The starting design is a 75-residue minibinder directed at a PIG-L family deacetylase from Alphaproteobacteria, with its second helix lying across a site made largely of loops. All structures and outcomes here are computed, not measured in an assay.

Target sequence: MKAGEIQTAFRTLPVGTPDDIAPGTALILVPHADDESLGCGGLIATLCAAGRPPVIVILTDGTGSHPNSLTWPASRLRAQREQEARNATACLGLPDHHLVFLRLHDTQAPHDGPDFDHAVHHLTKLARTTNSTTLLAPWRHDPHCDHESAWKMAVTISNTLNIALFAYPVWGWLIPPETNIDEPPPKGFRLDITPFQTIKTRAIHLHESQYGNLITDDPQAFRLPETLLSIFDAPYEVFLHP

Starting binder: MISDRQRRMLRDMYDDYRRNYRGDGDDDDDRRIDEDEVERFALYYYQKYRRELSGISWNRLLELFLDYVKERRNR

In silico complex, binder last:
Amino acid sequence: MKAGEIQTAFRTLPVGTPDDIAPGTALILVPHADDESLGCGGLIATLCAAGRPPVIVILTDGTGSHPNSLTWPASRLRAQREQEARNATACLGLPDHHLVFLRLHDTQAPHDGPDFDHAVHHLTKLARTTNSTTLLAPWRHDPHCDHESAWKMAVTISNTLNIALFAYPVWGWLIPPETNIDEPPPKGFRLDITPFQTIKTRAIHLHESQYGNLITDDPQAFRLPETLLSIFDAPYEVFLHP
Amino acid sequence: MISDRQRRMLRDMYDDYRRNYRGDGDDDDDRRIDEDEVERFALYYYQKYRRELSGISWNRLLELFLDYVKERRNR
Repeated sequence: MKAGEIQTAFRTLPVGTPDDIAPGTALILVPHADDESLGCGGLIATLCAAGRPPVIVILTDGTGSHPNSLTWPASRLRAQREQEARNATACLGLPDHHLVFLRLHDTQAPHDGPDFDHAVHHLTKLARTTNSTTLLAPWRHDPHCDHESAWKMAVTISNTLNIALFAYPVWGWLIPPETNIDEPPPKGFRLDITPFQTIKTRAIHLHESQYGNLITDDPQAFRLPETLLSIFDAPYEVFLHP
Repeated sequence: MISDRQRRMLRDMYDDYRRNYRGDGDDDDDRRIDEDEVERFALYYYQKYRRELSGISWNRLLELFLDYVKERRNR
């Protein structure tokens, strides 16, 4: 299908309930701090309000966002982005101990080999100890190497544990509309997050290094663009079957 | 300064942009450049090749690509 057709189909998926996605404990794989609030902020808030807070795993340290800052070396930026993730997930209602950091290096999440096997083994144990019955990861066609890595990990874990797997698109919304994607028509759910839209927006904004002007000595660095933010301003979130 | 690898990336990036644009009038003076479309494509490409582009900032890549698109459309 064309990417534009798939993106349109995302907006017409049947509206599901939280139980259609995560009837038990969900484990959400998050490549970079902010992806959880963008793609899953409404889901996280919904599950927390229902007394079933998910487990959130931030895979990478995100230190590649401001490579030229002299006052924000990698160690300081890592600490800041972890605190932003804590603030954002707390805003969504997440207990602090439900947030886990793997601290892989930004753009270096493994796709295969011993580092991949080690990460998958660790996450599989985490899923078992939390009794997770649903795994969420970025959509397999999200155009980012760490998002692809997260999806590959999620597929492996889901197959090993025989648990449900859903994808959430982030960068997949920005794939050029005429791009051919080797996929059938998407299946899955829209989640109505209207009650949590304001809280989701607040959580996104708490990623201050990525949204606001906290880091001022790298003016050429990446900041969350309005084109992306407007996509996640919708009253629905999208969760796709594999 | 742009490396030879980055310069090749800009050419590949433009070729991909053209294929996905479908207009085929890209080299025609009578068609205005949609800068929002160019920015969305640049953002997509930046995320897709984030590792390969780690040596260039986002705003610099956007500036270079927008200039590249304008040059090709004005020839």

On the binder's helix 2, F41 and Y44 meet target P176, and Y44 also reaches target P143 and I175. Binder L43, Y46 and Q47 cover a nonpolar patch around target W171 and F222, while K48 and R51 hydrogen-bond to the target's backbone. Helix 1 touches the target's P176 loop, and helix 3 begins against its Q220 loop. Each trial makes two edits to the binder, always starting from the running best.

What happens with Y44→T in helix 2 and R60→Y in helix 3? The pair is predicted to be damaging and is dropped. Threonine touches target L174 and P176 but loses the tyrosine's reach to P143 and I175. Position 60 only grazes target Q220 either way, so the missing ring at 44 is the likelier cause.

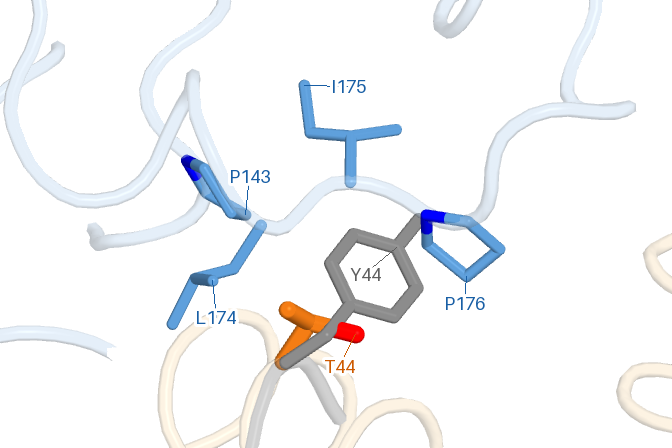
Y44→T beside target P143, L174, I175 and P176, with the old side chain gray, the new one orange and target residues blue. In every panel, a dashed line is a polar contact in that particular model; only those that persist from model to model count as bonds in the text.

How do R40→K and Y44→F fare in helix 2? They are predicted to be neutral, and the starting design stays. Phenylalanine keeps the tyrosine's partners and, like the new lysine, rests on target L174, although hydrogen bonds to target T179 and T107 disappear elsewhere. The ring at 44 seems to matter more than its hydroxyl.

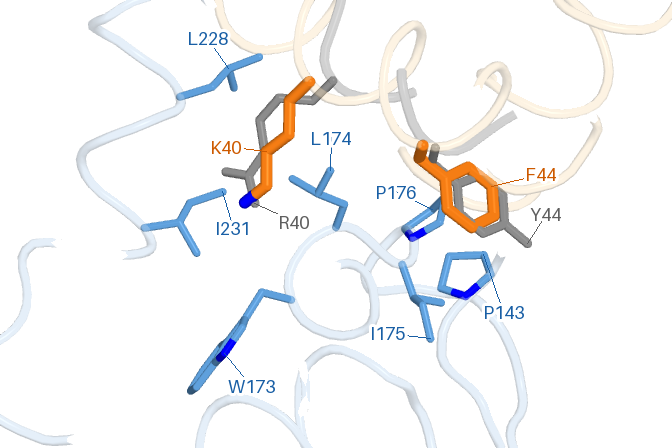
Y44→F and R40→K near target P143, W173, L174, I175 and P176.

What about L43→A with Q47→M, on the same helix? These edits are expected to hurt and are not kept. Leucine lies against target W171, L174, F222 and P225, a surface alanine hardly reaches. Methionine retains target W171 and adds F222 but lacks glutamine's polar amide. Either change could be responsible.

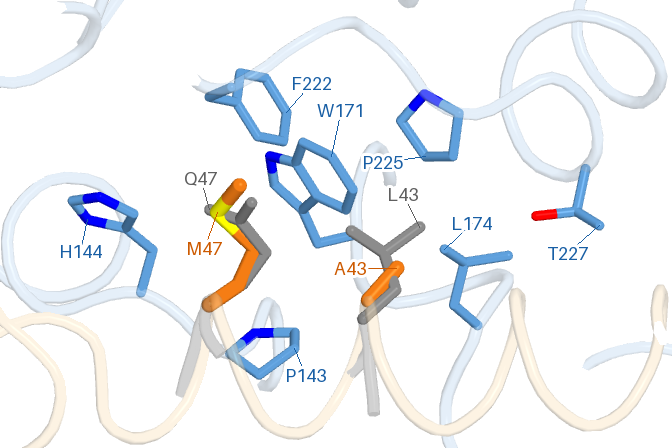
L43→A and Q47→M facing target W171, L174, F222 and P225.

How does helix 2 respond to F41→N and K48→F? The combination is predicted to be severely deleterious and is discarded. Beforehand, F41 covers target P176, and K48 lies on target P143 with a hydrogen bond between their backbones. The edited binder cannot be placed reliably, so no new contacts show which edit is at fault.

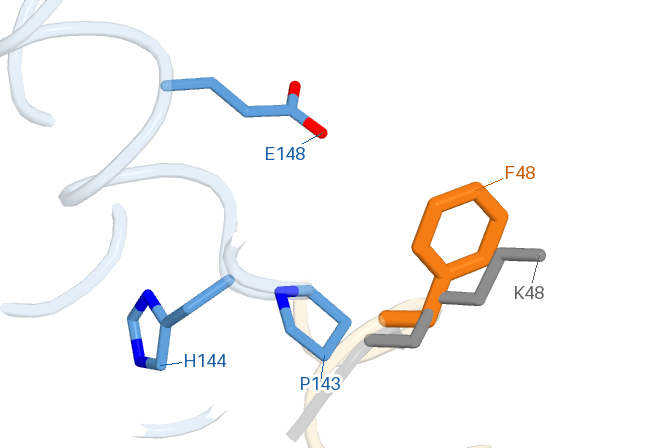
K48→F with target P143, H144 and E148.

What comes of G25→L in a loop and W58→F in helix 3? This trial is predicted to be beneficial and becomes the running best. Position 25 has no consistent contact before or after. Phenylalanine stays on target F222 but loses the backbone hydrogen bond to target Q220. Meanwhile, binder R50 gains contact with target H144 and a hydrogen bond to the backbone of target G64, and binder N59 shifts a hydrogen bond from target P219 to A221. The smaller ring may let the binder settle differently, though neither edit is tested alone.

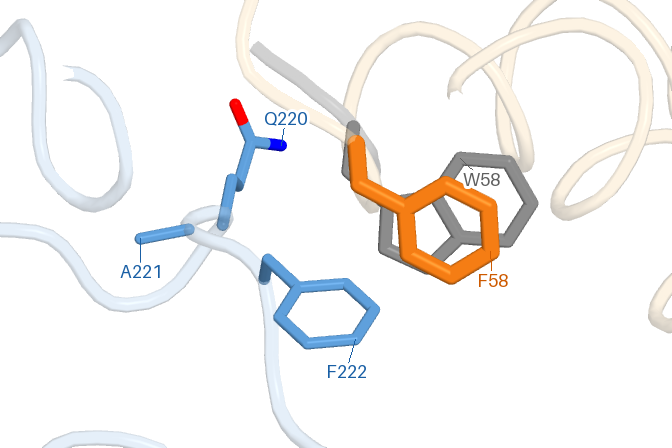
W58→F beside target Q220, A221 and F222.

Where do Q47→F and the loop edit S57→Y lead? They are predicted to be damaging, so the running best stands. Phenylalanine adds target L174 and F222 to glutamine's partners, H144 and W171. Tyrosine trades serine's hydrogen bond to the backbone of target Q220 for one to target N68, and also reaches target P67. The broader contact does not explain the setback, though the rings may be too bulky here.

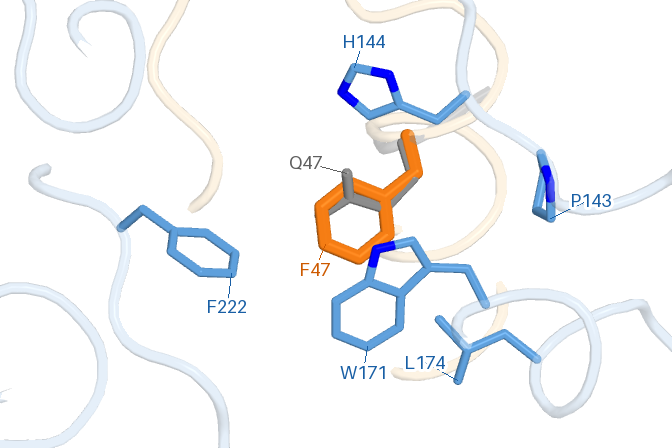
Q47→F among target H144, W171, L174 and F222.

What is the effect of D36→L and F41→Y in helix 2? The pair is predicted to be tolerated but is not carried forward. Leucine only brushes target T227, from a position with no lasting contact before. Tyrosine covers target P176 as phenylalanine does, suggesting that either flat ring suits the proline.

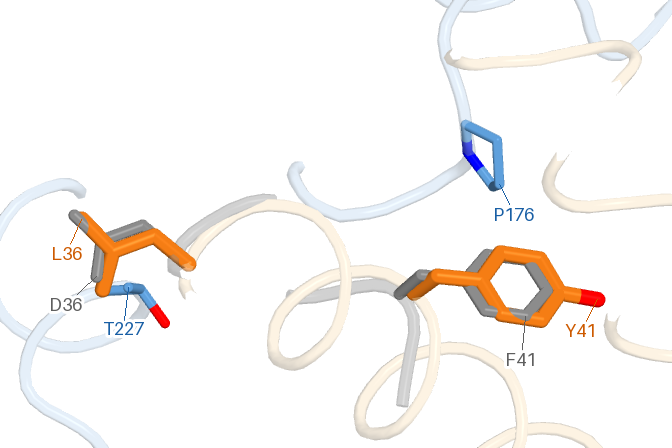
F41→Y and D36→L with target P176 and T227.

How does the design take Y44→Q with R50→Q? These edits are expected to hurt badly and are dropped. In the running best, Y44 spans target P143 and L174 through P176, while R50, further along helix 2, engages target G64, T107 and H144. The variant has no dependable modelled placement. Losing the ring would fit the threonine result, but the two edits cannot be separated.

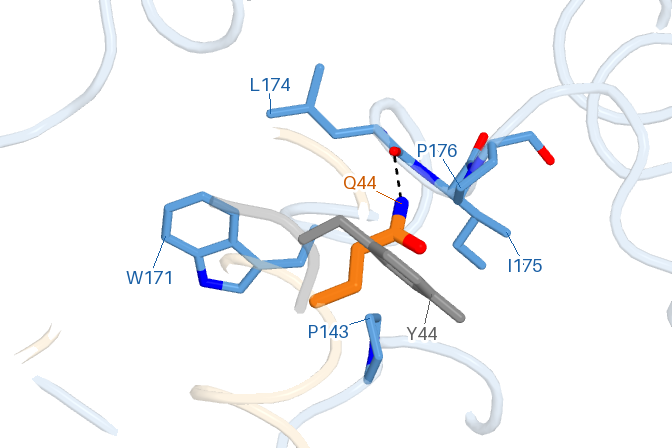
Y44→Q near target P143, L174, I175 and P176.

What do D4→P and N20→G do in helix 1? Together they are predicted to be advantageous, and both join the running best. Position 4 makes no regular contact in either form. Glycine gives up asparagine's packing against target P176 and T179 but keeps the backbone hydrogen bond to target E178, which needs no side chain. Binder R40 and Y46 now meet target L228 and F222 respectively, while binder L43 leaves target P225. Proline and glycine both alter backbone preferences, so either might adjust how the helices sit.

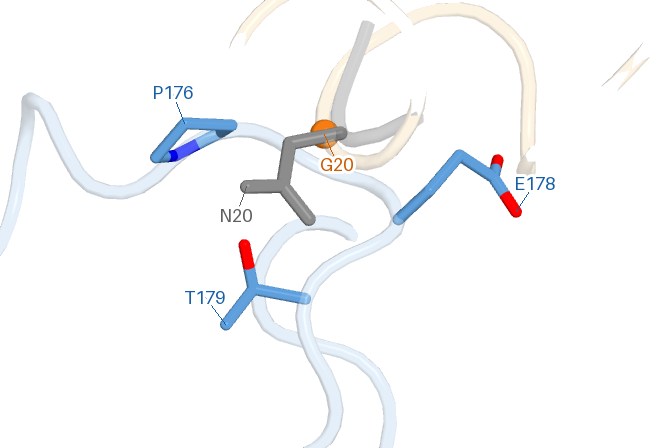
N20→G alongside target P176, E178 and T179.

And R40→Q with S57→G? The outcome is predicted to be neutral, and neither is kept. Position 40 loses target L228, and position 57 loses its hydrogen bond to target Q220. The backbones of binder F58 and R60 now bond to that same glutamine's backbone, which may compensate.

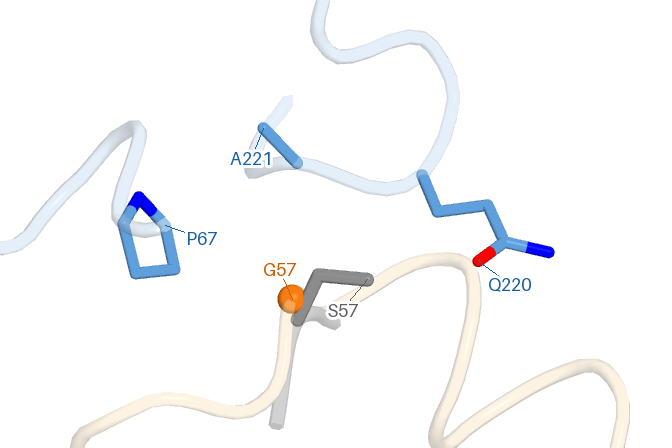
S57→G near target P67, Q220 and A221.

What follows from G20→Q and Q47→E? This trial is predicted to be strongly damaging and is set aside. Q20 keeps the backbone bond to target E178, adding contact with P176 and a hydrogen bond to T179. E47 stays on target W171 but loses H144. Burying a negative charge beside a tryptophan is a plausible cost, although giving up glycine may also contribute.

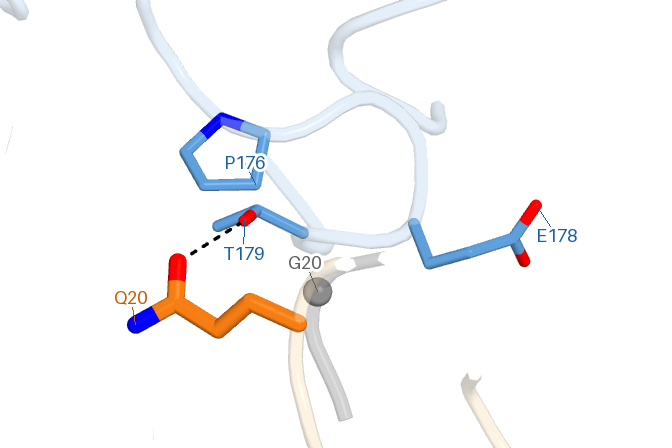
G20→Q with target P176, E178 and T179.

How do Y21→F and R22→Y play out in helix 1? They are predicted to be tolerated, leaving the running best unchanged. Either ring at 21 lies on target P176 and P177, so the hydroxyl appears dispensable. Position 22 merely skims target E178 in both designs, and new hydrogen bonds from binder R40 and E63 bring no evident gain.

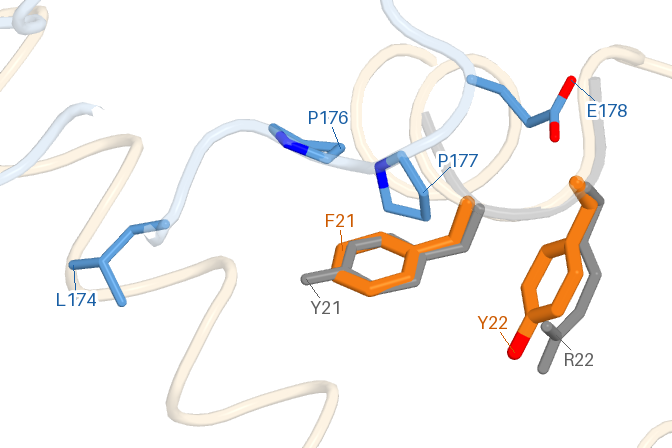
Y21→F and R22→Y beside target P176, P177 and E178.

What if Y44→W accompanies S57→G? The pair is expected neither to help nor to hurt and is not adopted. Tryptophan meets the same target residues as tyrosine, supporting a general preference for a ring at 44. Glycine again loses serine's hydrogen bond to target Q220, and the backbone of binder F58 again forms one.

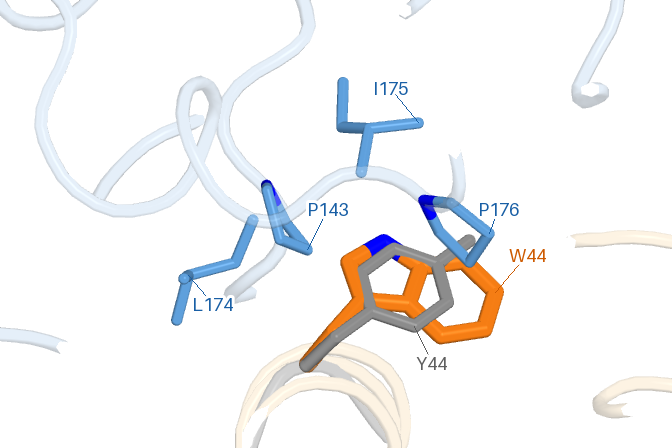
Y44→W against target P143, L174, I175 and P176.

How does the interface handle R50→E and R60→G? The change is predicted to be neutral, and both arginines stay. Glutamate replaces a salt bridge to target D106 with neighboring like charges, yet keeps target T107 and hydrogen-bonds to H144. That bond, and a new one from binder Q47 to target W171, may offset the repulsion. Glycine at 60 largely lets go of target Q220.

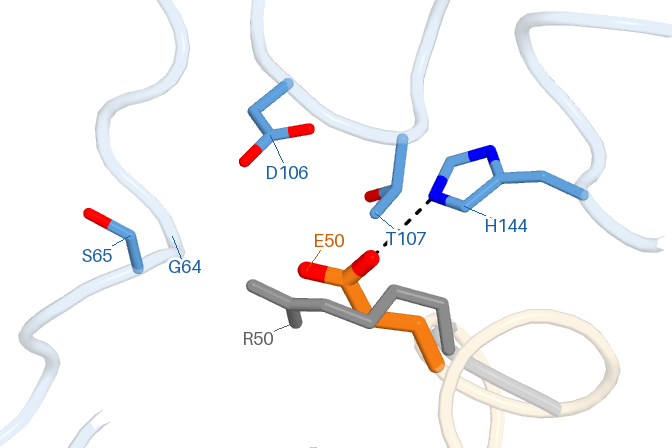
R50→E among target G64, D106, T107 and H144.

What results from S54→G in a loop and L66→R in helix 3? These edits are predicted to be tolerated but are not retained. Position 54 loses only a glancing touch on target P67, and position 66 has no stable target contact either way, which probably explains why so little changes.

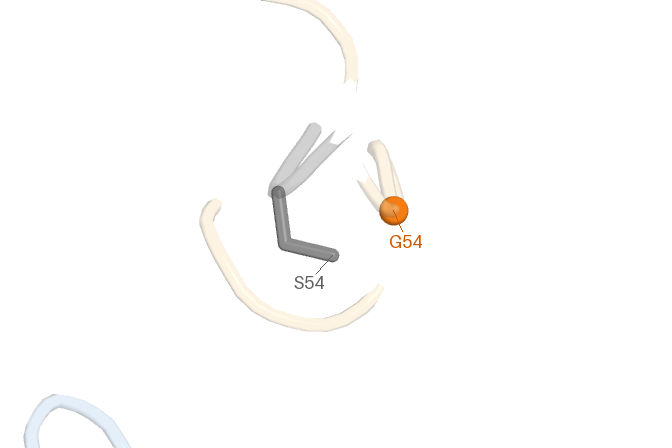
S54→G, with no target residue close enough to draw.

How does R40→G combine with L43→A? The trial is predicted to be neutral, and the running best holds. Both positions lose target L228, and alanine rests on target P225 instead of L174 and F222. This points toward Q47→M as the earlier problem, though the surrounding design and partner edit differ.

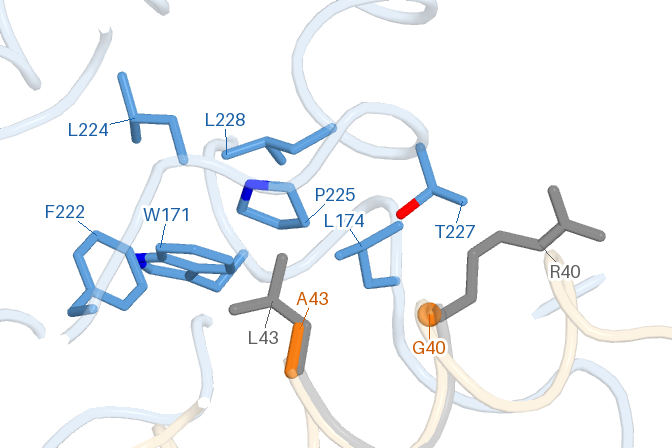
L43→A and R40→G near target L174, F222, P225 and L228.

The overall best carries D4→P, N20→G, G25→L and W58→F. It is predicted to be far better than the start, with a confidently modelled interface.

Final binder: MISPRQRRMLRDMYDDYRRGYRGDLDDDDDRRIDEDEVERFALYYYQKYRRELSGISFNRLLELFLDYVKERRNR

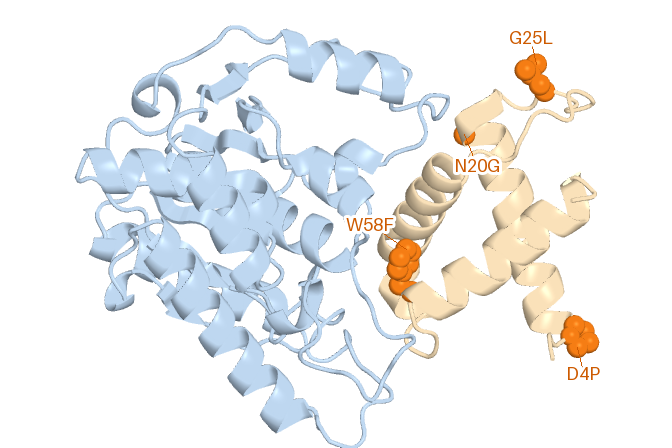
The final complex, with the target pale blue, the binder pale orange and side chains that differ from the start as orange spheres.

Against this target, the predictions favor aromatic rings at binder positions 21, 41 and especially 44, covering the proline-rich surface around target P176. They favor glutamine at 47, beside target H144 and W171, and K48 as it stands against target P143. Phenylalanine at 58, on target F222, and glycine at 20, bonded to target E178, are also favored, though each shares credit with an edit away from the interface. Hydrogen bonds to the target's backbone around Q220 recur, while binder positions 40, 43, 50 and 60 accept some substitution. As far as paired edits can tell, the changes to avoid are smaller polar residues at 41 or 44, methionine, phenylalanine or glutamate at 47, and large rings at 48 or 57.